# Designing a minibinder against ribosomal protein uL23

A tyrosine stands out from a short helix near the start of uL23, a protein of the bacterial large ribosomal subunit, offering a broad aromatic face to a partner. Here that partner is a helical minibinder of 91 residues. All the structures and binding outcomes below are predicted by computation, and none has been measured.

Target sequence: MKDLYQVIRRPVVTEKSERLGAKENSVVFEVHRQATKHDIQRAVEKIFNVKVKRVRTLRMAKKRRRIQRGYALKKPSWKKAVVTLAEGHRIDFYEGVKA

Starting binder: SREEVRRAVREFEERLVAMFRIFFGVSEREARRLARRMIEIVRRYPMREERERALRRMFREELRDYDEEQVRYYAGKLLRAAREIAEVLRQ

In silico complex, binder last:
Amino acid sequence: MKDLYQVIRRPVVTEKSERLGAKENSVVFEVHRQATKHDIQRAVEKIFNVKVKRVRTLRMAKKRRRIQRGYALKKPSWKKAVVTLAEGHRIDFYEGVKA
Amino acid sequence: SREEVRRAVREFEERLVAMFRIFFGVSEREARRLARRMIEIVRRYPMREERERALRRMFREELRDYDEEQVRYYAGKLLRAAREIAEVLRQ
């Protein structure tokens, strides 16, 4: 991607992703669907000032829910990145935003 | 070289927008407002000590509703980024 700082959209913080962080020193992001593993590695290293060991990407299926006339699109497909950090590097996320 | 400086400032703004969005979960609009305020401070205060005092004051004002440890952790990264662009602007 041309714009390195549009690669990462948001962190994904769930019970599963927190367990993965504790077990494998990995963090999970929602990323731009056109982002390559190389783009993601560069973005994370630049934004967080860390070294990345490897990146895995997955396309997450769109979510739909049943409604009277069939299905409504609840969440479109999106790209997930699991980023494993090098030894001695970590990223902490804080959910302290107040409404 | 002037074109290089302008590109560096544009890149710096986009980096700050990403940092604020990701670190604090603010909207892109709010992240850009905060980024532009930081850039104004960097341009106004060429000397590091005054610049960092002004930036820390800005962070206390703008981020007061966030966890203190979160703000301290990410302020360090923001100050480092500001130091980097200030060096570019000095040359």

Each round applies one or two mutations to the baseline, the best design so far, and is judged against it.

## Helix 1 and the target's helical face

Round 1. What comes of F23V/D65E, in binder helix 1 and a loop?

Result: The pair is predicted to impair binding severely. Binder Phe23 rests against target Ile47 and Phe48, whereas binder Asp65 only grazes target Lys98. The variant cannot be placed reliably on the target. Valine probably lacks the reach to replace the ring, though the loop mutation may contribute.

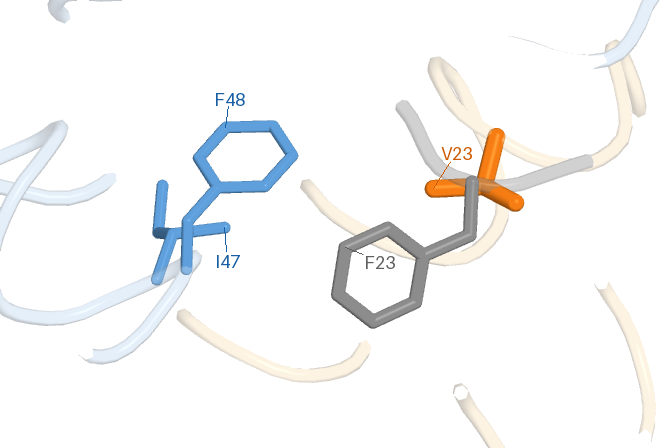
F23V overlaid on the baseline pose, with the old side chain in gray, the new one in orange, and target Ile47 and Phe48 in blue. Each close-up shows one of several predicted models, with close polar atoms joined by dashes; the description keeps to bonds found in a majority of the models.

Round 2. How does E11I/R80K, in helices 1 and 4, fare?

Result: Computed binding goes down sharply. Binder Glu11 lies against target Tyr5, and binder Arg80 brushes target Asn49. With both replaced, no dependable pose emerges. Isoleucine may suit this partly polar site poorly, but the two effects cannot be separated.

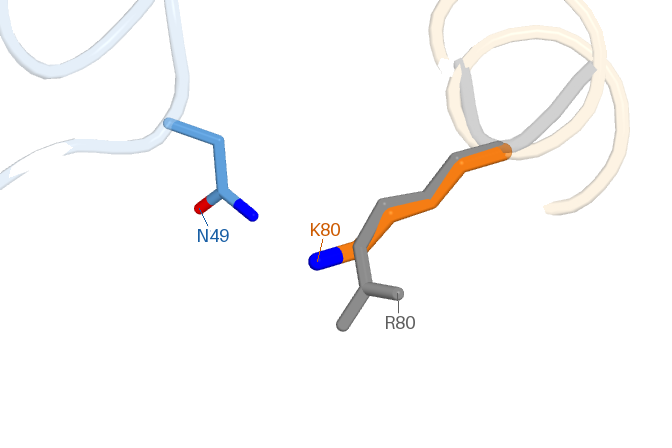
R80K overlaid on the baseline pose, beside target Asn49.

Round 3. What if E11D shortens the acid in helix 1?

Result: Predicted binding is essentially unchanged, and the baseline stays. Binder Asp11 still touches target Tyr5, adding a hydrogen bond to it and a salt bridge to target Lys46. Binder Tyr73 also gains a hydrogen bond to the backbone of target Arg90. Either acid seems acceptable, perhaps because exposed polar contacts compete with water and yield little.

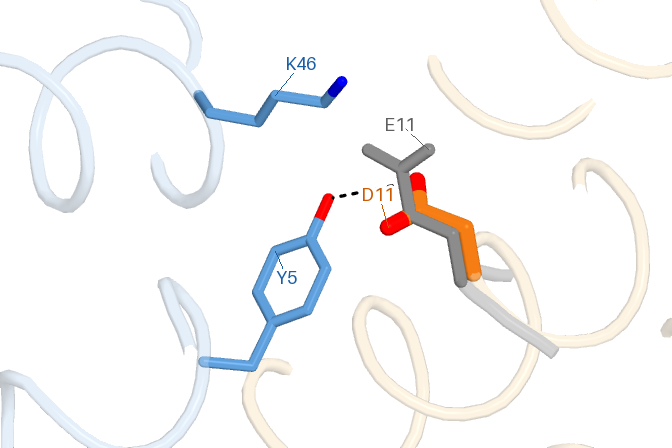
E11D with target Tyr5 and Lys46.

Round 4. What does R15M do, a turn further along?

Result: The variant is predicted to bind more weakly. Binder Arg15 leans on target Tyr5 and hydrogen-bonds to the backbone of target Lys46, despite that lysine's like charge. Methionine removes the repulsion, but its side chain cannot donate the bond, and the pose becomes uncertain. The bond may be worth more than the repulsion costs.

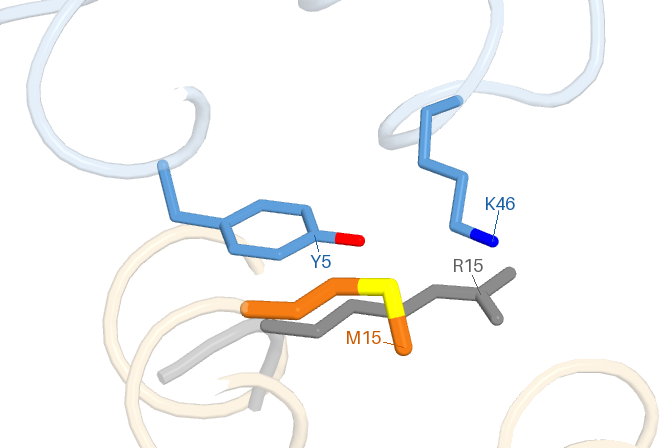
R15M with target Tyr5 and Lys46.

Round 5. How does A8E, which adds an acid early in helix 1, compare?

Result: It is predicted to improve binding, and A8E enters the baseline. Neither alanine nor glutamate holds a steady contact with the target here. Elsewhere, binder Tyr74 comes to rest on target Tyr94, but the contacts do not show how the mutation brings about the gain.

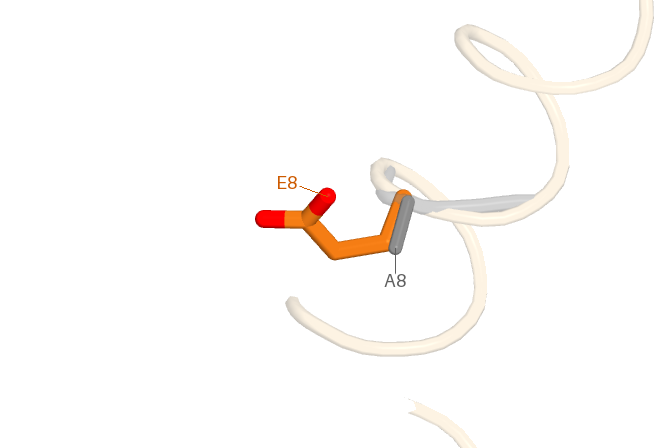
A8E, with no target residue close enough to draw.

## Helix 4 and the target's aromatic loop

Round 6. What follows from Y73R/K77T, both in helix 4?

Result: Computed binding goes up, and both mutations are carried forward. Binder Tyr73 lies against target Asp92 and Tyr94 and bonds to the Asp92 backbone; arginine instead meets target Val13 and Phe93. Binder Thr77 keeps the lysine's contact with target Phe48 but loses its hydrogen bond to that backbone.

The whole binder shifts. Its Arg15 and Ala18 now touch target Ile47, and Arg15 also bonds to that residue's backbone. In exchange, binder Arg21, Ile22 and Phe23 let go of target Arg9, Phe48 and Ile47, respectively. Arginine's long stem and flat tip can lie well against nonpolar groups, but the gain may belong to either mutation or to the new seating as a whole.

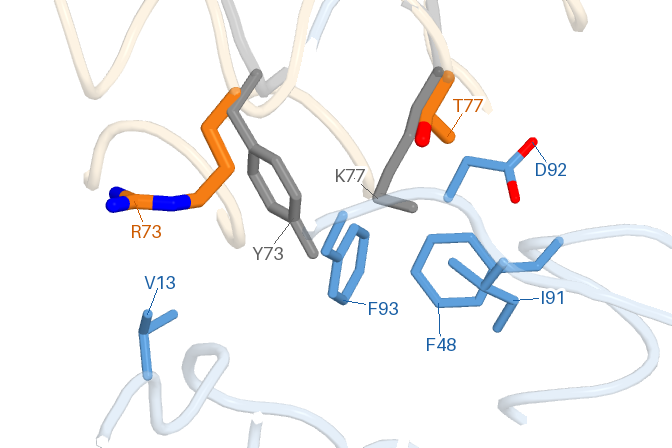
Y73R/K77T with the old binder overlaid on the new pose, among target Val13, Phe48, Ile91, Asp92 and Phe93.

## Helix 1 between the target's strand and helix

Round 7. What is the effect of I22F, late in helix 1?

Result: It is predicted to destabilize the complex greatly. Binder Ile22 nestles against target Ile8, Arg10 and Pro11, and phenylalanine leaves no trustworthy pose. Both side chains are hydrophobic, so the ring's size and shape are the likely trouble.

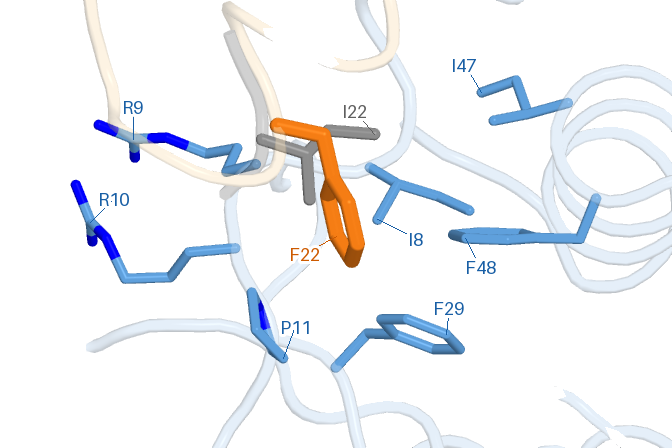
I22F among target Ile8, Arg9, Arg10, Pro11, Phe29, Ile47 and Phe48.

Round 8. And with adjacent glutamines there, R21Q/I22Q?

Result: This design is predicted to bind far more weakly. In the baseline, binder Arg21 hydrogen-bonds to target Gln6, next to the packing around binder Ile22. The variant's placement is unresolved. A polar amide plausibly makes a poor substitute for isoleucine, although losing the arginine could also matter.

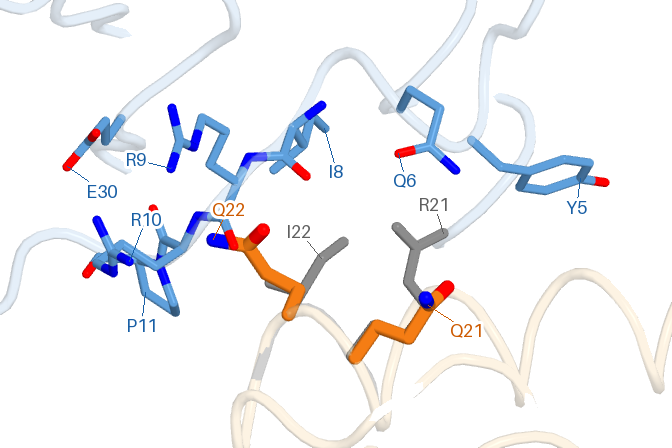
R21Q/I22Q overlaid on the baseline pose, near target Tyr5, Gln6, Ile8, Arg10 and Pro11.

Round 9. What happens with R15V, in the middle of helix 1?

Result: Valine is predicted to diminish binding. It preserves the contact with target Ile47 but gives up arginine's hydrogen bonds to the backbone of target Lys46 and Ile47. A new salt bridge from binder Arg73 to target Glu18 does not make up the difference. As with methionine, the missing donor is a likely cause.

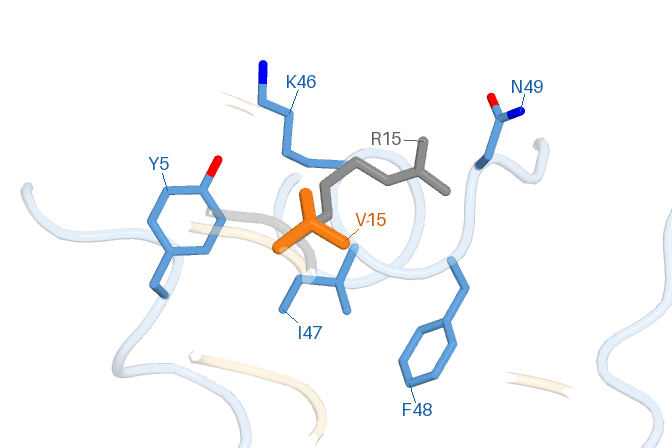
R15V with target Tyr5, Lys46, Ile47, Phe48 and Asn49.

## Across the binder's contact face

Round 10. How does R15L/R73V, spanning helices 1 and 4, turn out?

Result: Computed binding goes down steeply. The pair removes the binder arginine that bonds to the target backbone and the one lying on target Val13 and Phe93, and no reliable pose remains. This agrees with the other nonpolar replacements at position 15, though the share owed to R73V is unknown.

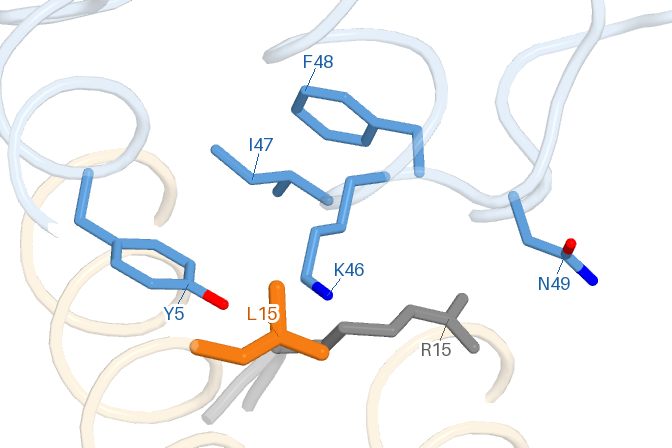
R15L with target Tyr5, Lys46, Ile47, Phe48 and Asn49.

Round 11. What about E52Y/R73H, in helices 3 and 4?

Result: Together they are predicted to impair binding heavily. Binder His73 keeps target Phe93 and touches and hydrogen-bonds to Tyr94, but loses Val13. Binder Tyr52 skims target Gly96, Val97 and Lys98, where glutamate has no lasting contact. Binder Arg21 moves its bond from target Gln6 to the Tyr5 backbone. Histidine's shorter reach may matter, but so may the change in helix 3.

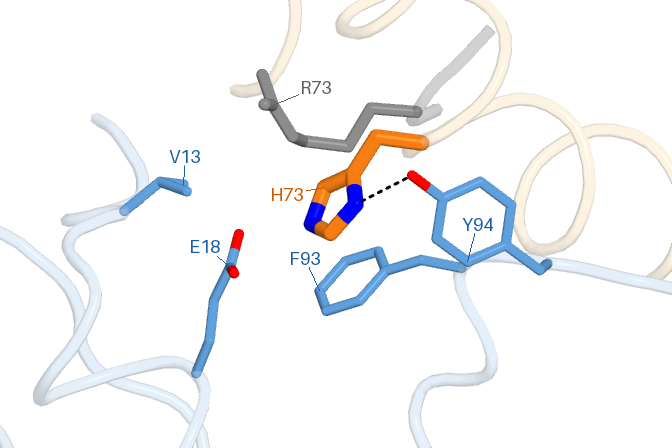
R73H with target Val13, Glu18, Phe93 and Tyr94.

Round 12. Where does F23I/R83S, in helices 1 and 4, lead?

Result: The complex is predicted to be much less stable. Binder Phe23 spans target Pro11, Phe48 and Phe93; isoleucine retains only Phe48, while its backbone bonds to that of target Tyr94. Binder position 83 has no steady contact either way.

The pose moves, bringing binder Arg21, Ile22 and Tyr66 to target Arg9, Phe48 and Tyr94, respectively, but parting binder Arg15 from target Ile47 and binder Met19 from target Phe48. As with valine, a branched side chain seems unable to stand in for the ring, though neither is tested alone.

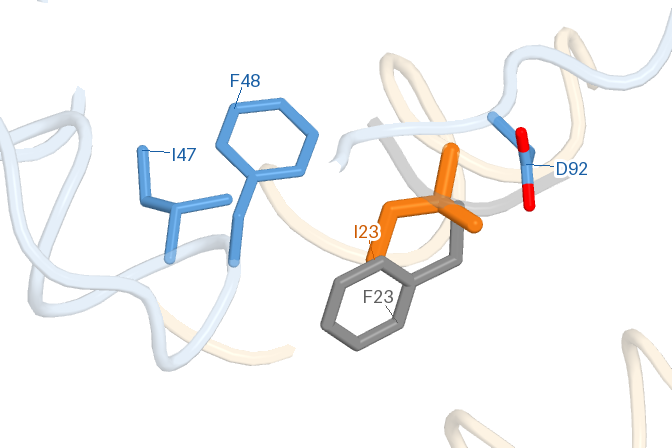
F23I with the old binder overlaid on the new pose, near target Ile47, Phe48 and Asp92.

Round 13. What does M19I/G76L do in the same two helices?

Result: Computed binding goes down. Binder Ile19 touches target Ile47 and Phe48, as methionine does. Binder Leu76 reaches target Asp92, which glycine does not, and binder Arg73 pairs with target Glu18. However, binder Arg15 loses its packing against target Ile47, as does binder Ile22 against target Pro11. Leucine may be a poor neighbour for an acid, or branching at position 19 may disturb the fit.

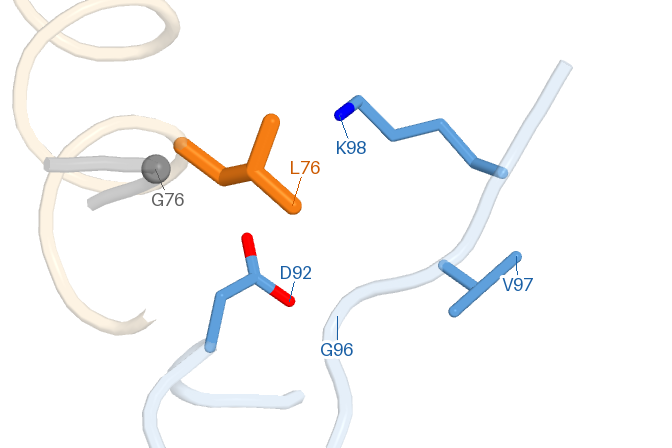
G76L with target Asp92, Gly96, Val97 and Lys98.

Round 14. How does the design respond to I22Y/R48I, in helices 1 and 3?

Result: The mutations are predicted to diminish binding drastically. Binder Arg48 has no regular target partner, while binder Ile22 fits against target Ile8, Arg10 and Pro11. The variant has no credible pose. Since I22F alone has a similar effect, the ring at position 22 is the stronger suspect.

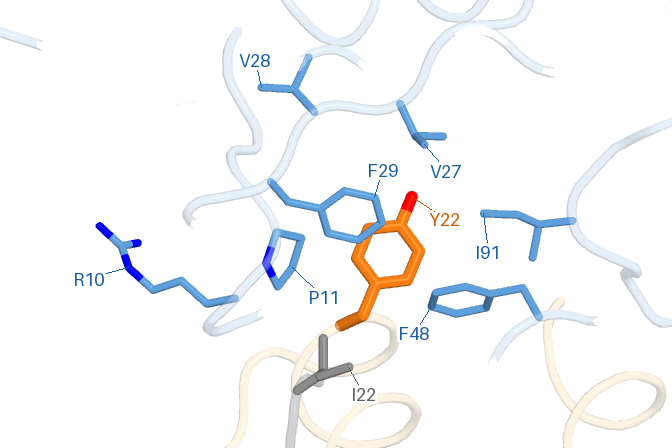
I22Y among target Arg10, Pro11, Val27, Val28, Phe29, Phe48 and Ile91.

Round 15. What comes of R56M, in helix 3?

Result: Computed binding holds about level, and the mutation is not kept. Neither side chain engages the target consistently, which may be why removing the charge matters so little.

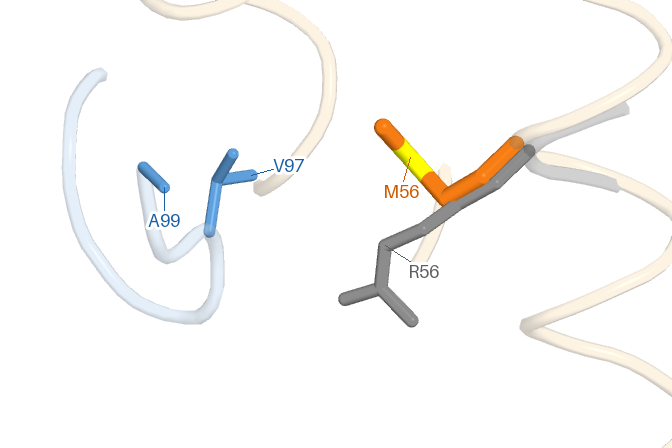
R56M with target Val97 and Ala99.

Round 16. What if F23L/R73A puts smaller side chains in helices 1 and 4?

Result: The variant is predicted to bind much more weakly. Binder Leu23 only grazes target Pro11 and Phe93, losing Phe48, and binder Ala73 scarcely reaches target Phe93 and Tyr94, losing Val13. Binder Arg15 and Ile22 also lose packing against target Ile47 and Pro11, respectively, although binder Arg21 gains a bond to the target Tyr5 backbone. Together, the smaller residues probably leave this hydrophobic patch poorly covered.

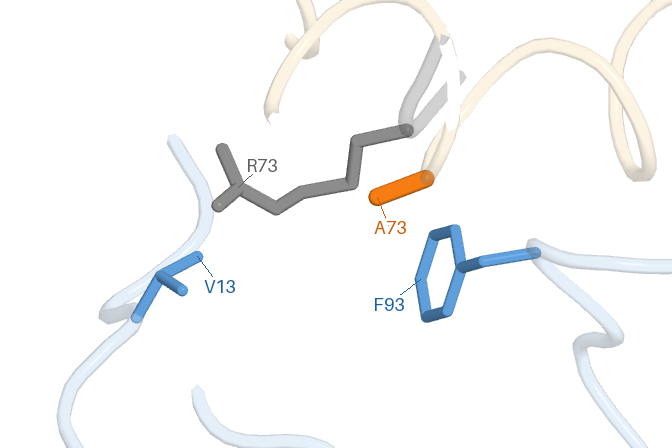
R73A with target Val13 and Phe93.

## The scaffold behind the interface

Round 17. How does D67P/I85L, in a loop and helix 4, compare?

Result: The pair is predicted to boost binding and joins the baseline. Neither position has a steady target contact before or after, so contacts do not explain the gain. Proline might stiffen the loop, and leucine generally favors a helix more than isoleucine does, but both explanations are conjecture.

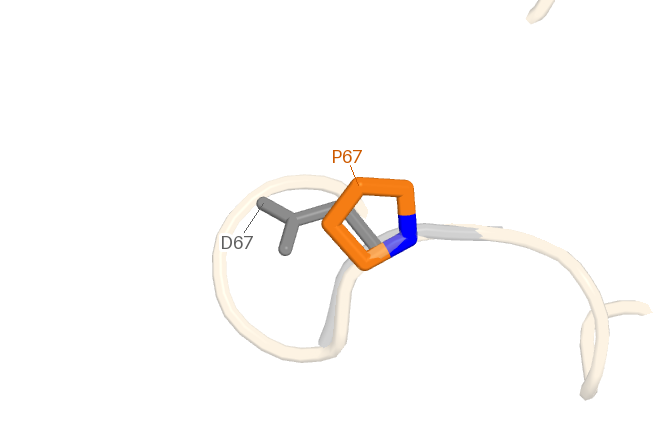
D67P, with no target residue near enough to show.

Round 18. What follows from F59W/A86N, in helices 3 and 4?

Result: Predicted binding stays about the same, so the baseline stands. Old and new residues alike make no sustained contact with the target, and the scaffold appears to accommodate the larger ring and the added amide.

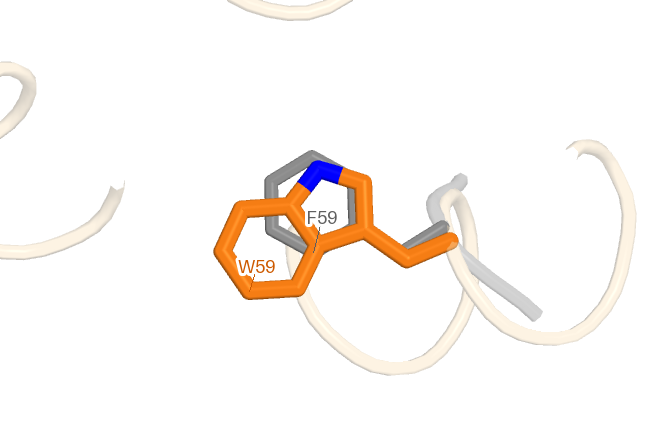
F59W, with no target residue within drawing range.

## The interface as a whole

The best design comes from round 17 and carries A8E/D67P/Y73R/K77T/I85L. It is predicted to bind far more tightly than the starting binder, with a confidently modelled interface.

Final binder: SREEVRREVREFEERLVAMFRIFFGVSEREARRLARRMIEIVRRYPMREERERALRRMFREELRDYPEEQVRRYAGTLLRAARELAEVLRQ

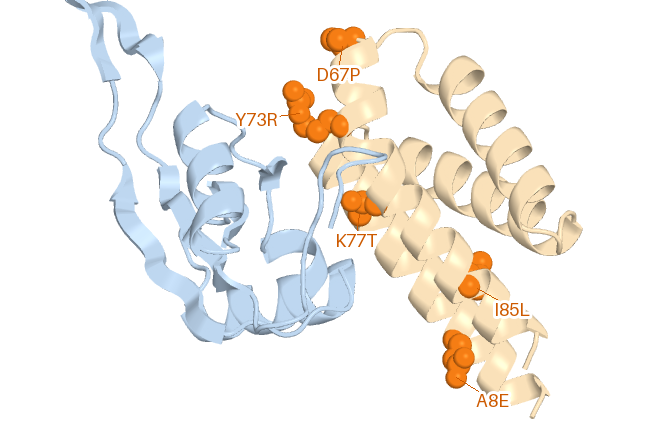
The final complex, with the target in pale blue, the binder in pale orange, and side chains that differ from the start as orange spheres.

In binder helix 1, the predictions favor a closely fitted hydrophobic center. Position 22 suits a compact isoleucine against target Ile8, Arg10 and Pro11, while position 23 suits a phenylalanine spanning target Pro11, Phe48 and Phe93. Binder Ala18 and Met19 extend this surface over target Tyr5, Ile47 and Phe48. Polar residues line its edge: binder Arg15 bonds to the backbone of target Lys46 and Ile47, binder Arg21 bonds to target Gln6 and the Tyr5 backbone, and an acid at binder position 11 pairs with target Lys46.

In helix 4, the predictions favor Arg73 and Thr77 together, the first reaching target Val13, Phe93 and Tyr94 and the second meeting target Phe48. Binder Tyr74 covers target Pro11 and Phe93, and binder Glu84 bonds to target Asn49, though neither position is varied here.

The clearest things to avoid, by these predictions, are an aromatic ring at binder position 22 and a nonpolar side chain at 15. They also disfavor aliphatic replacements for binder Phe23 and shorter ones for binder Arg73, although that evidence comes entirely from paired mutations.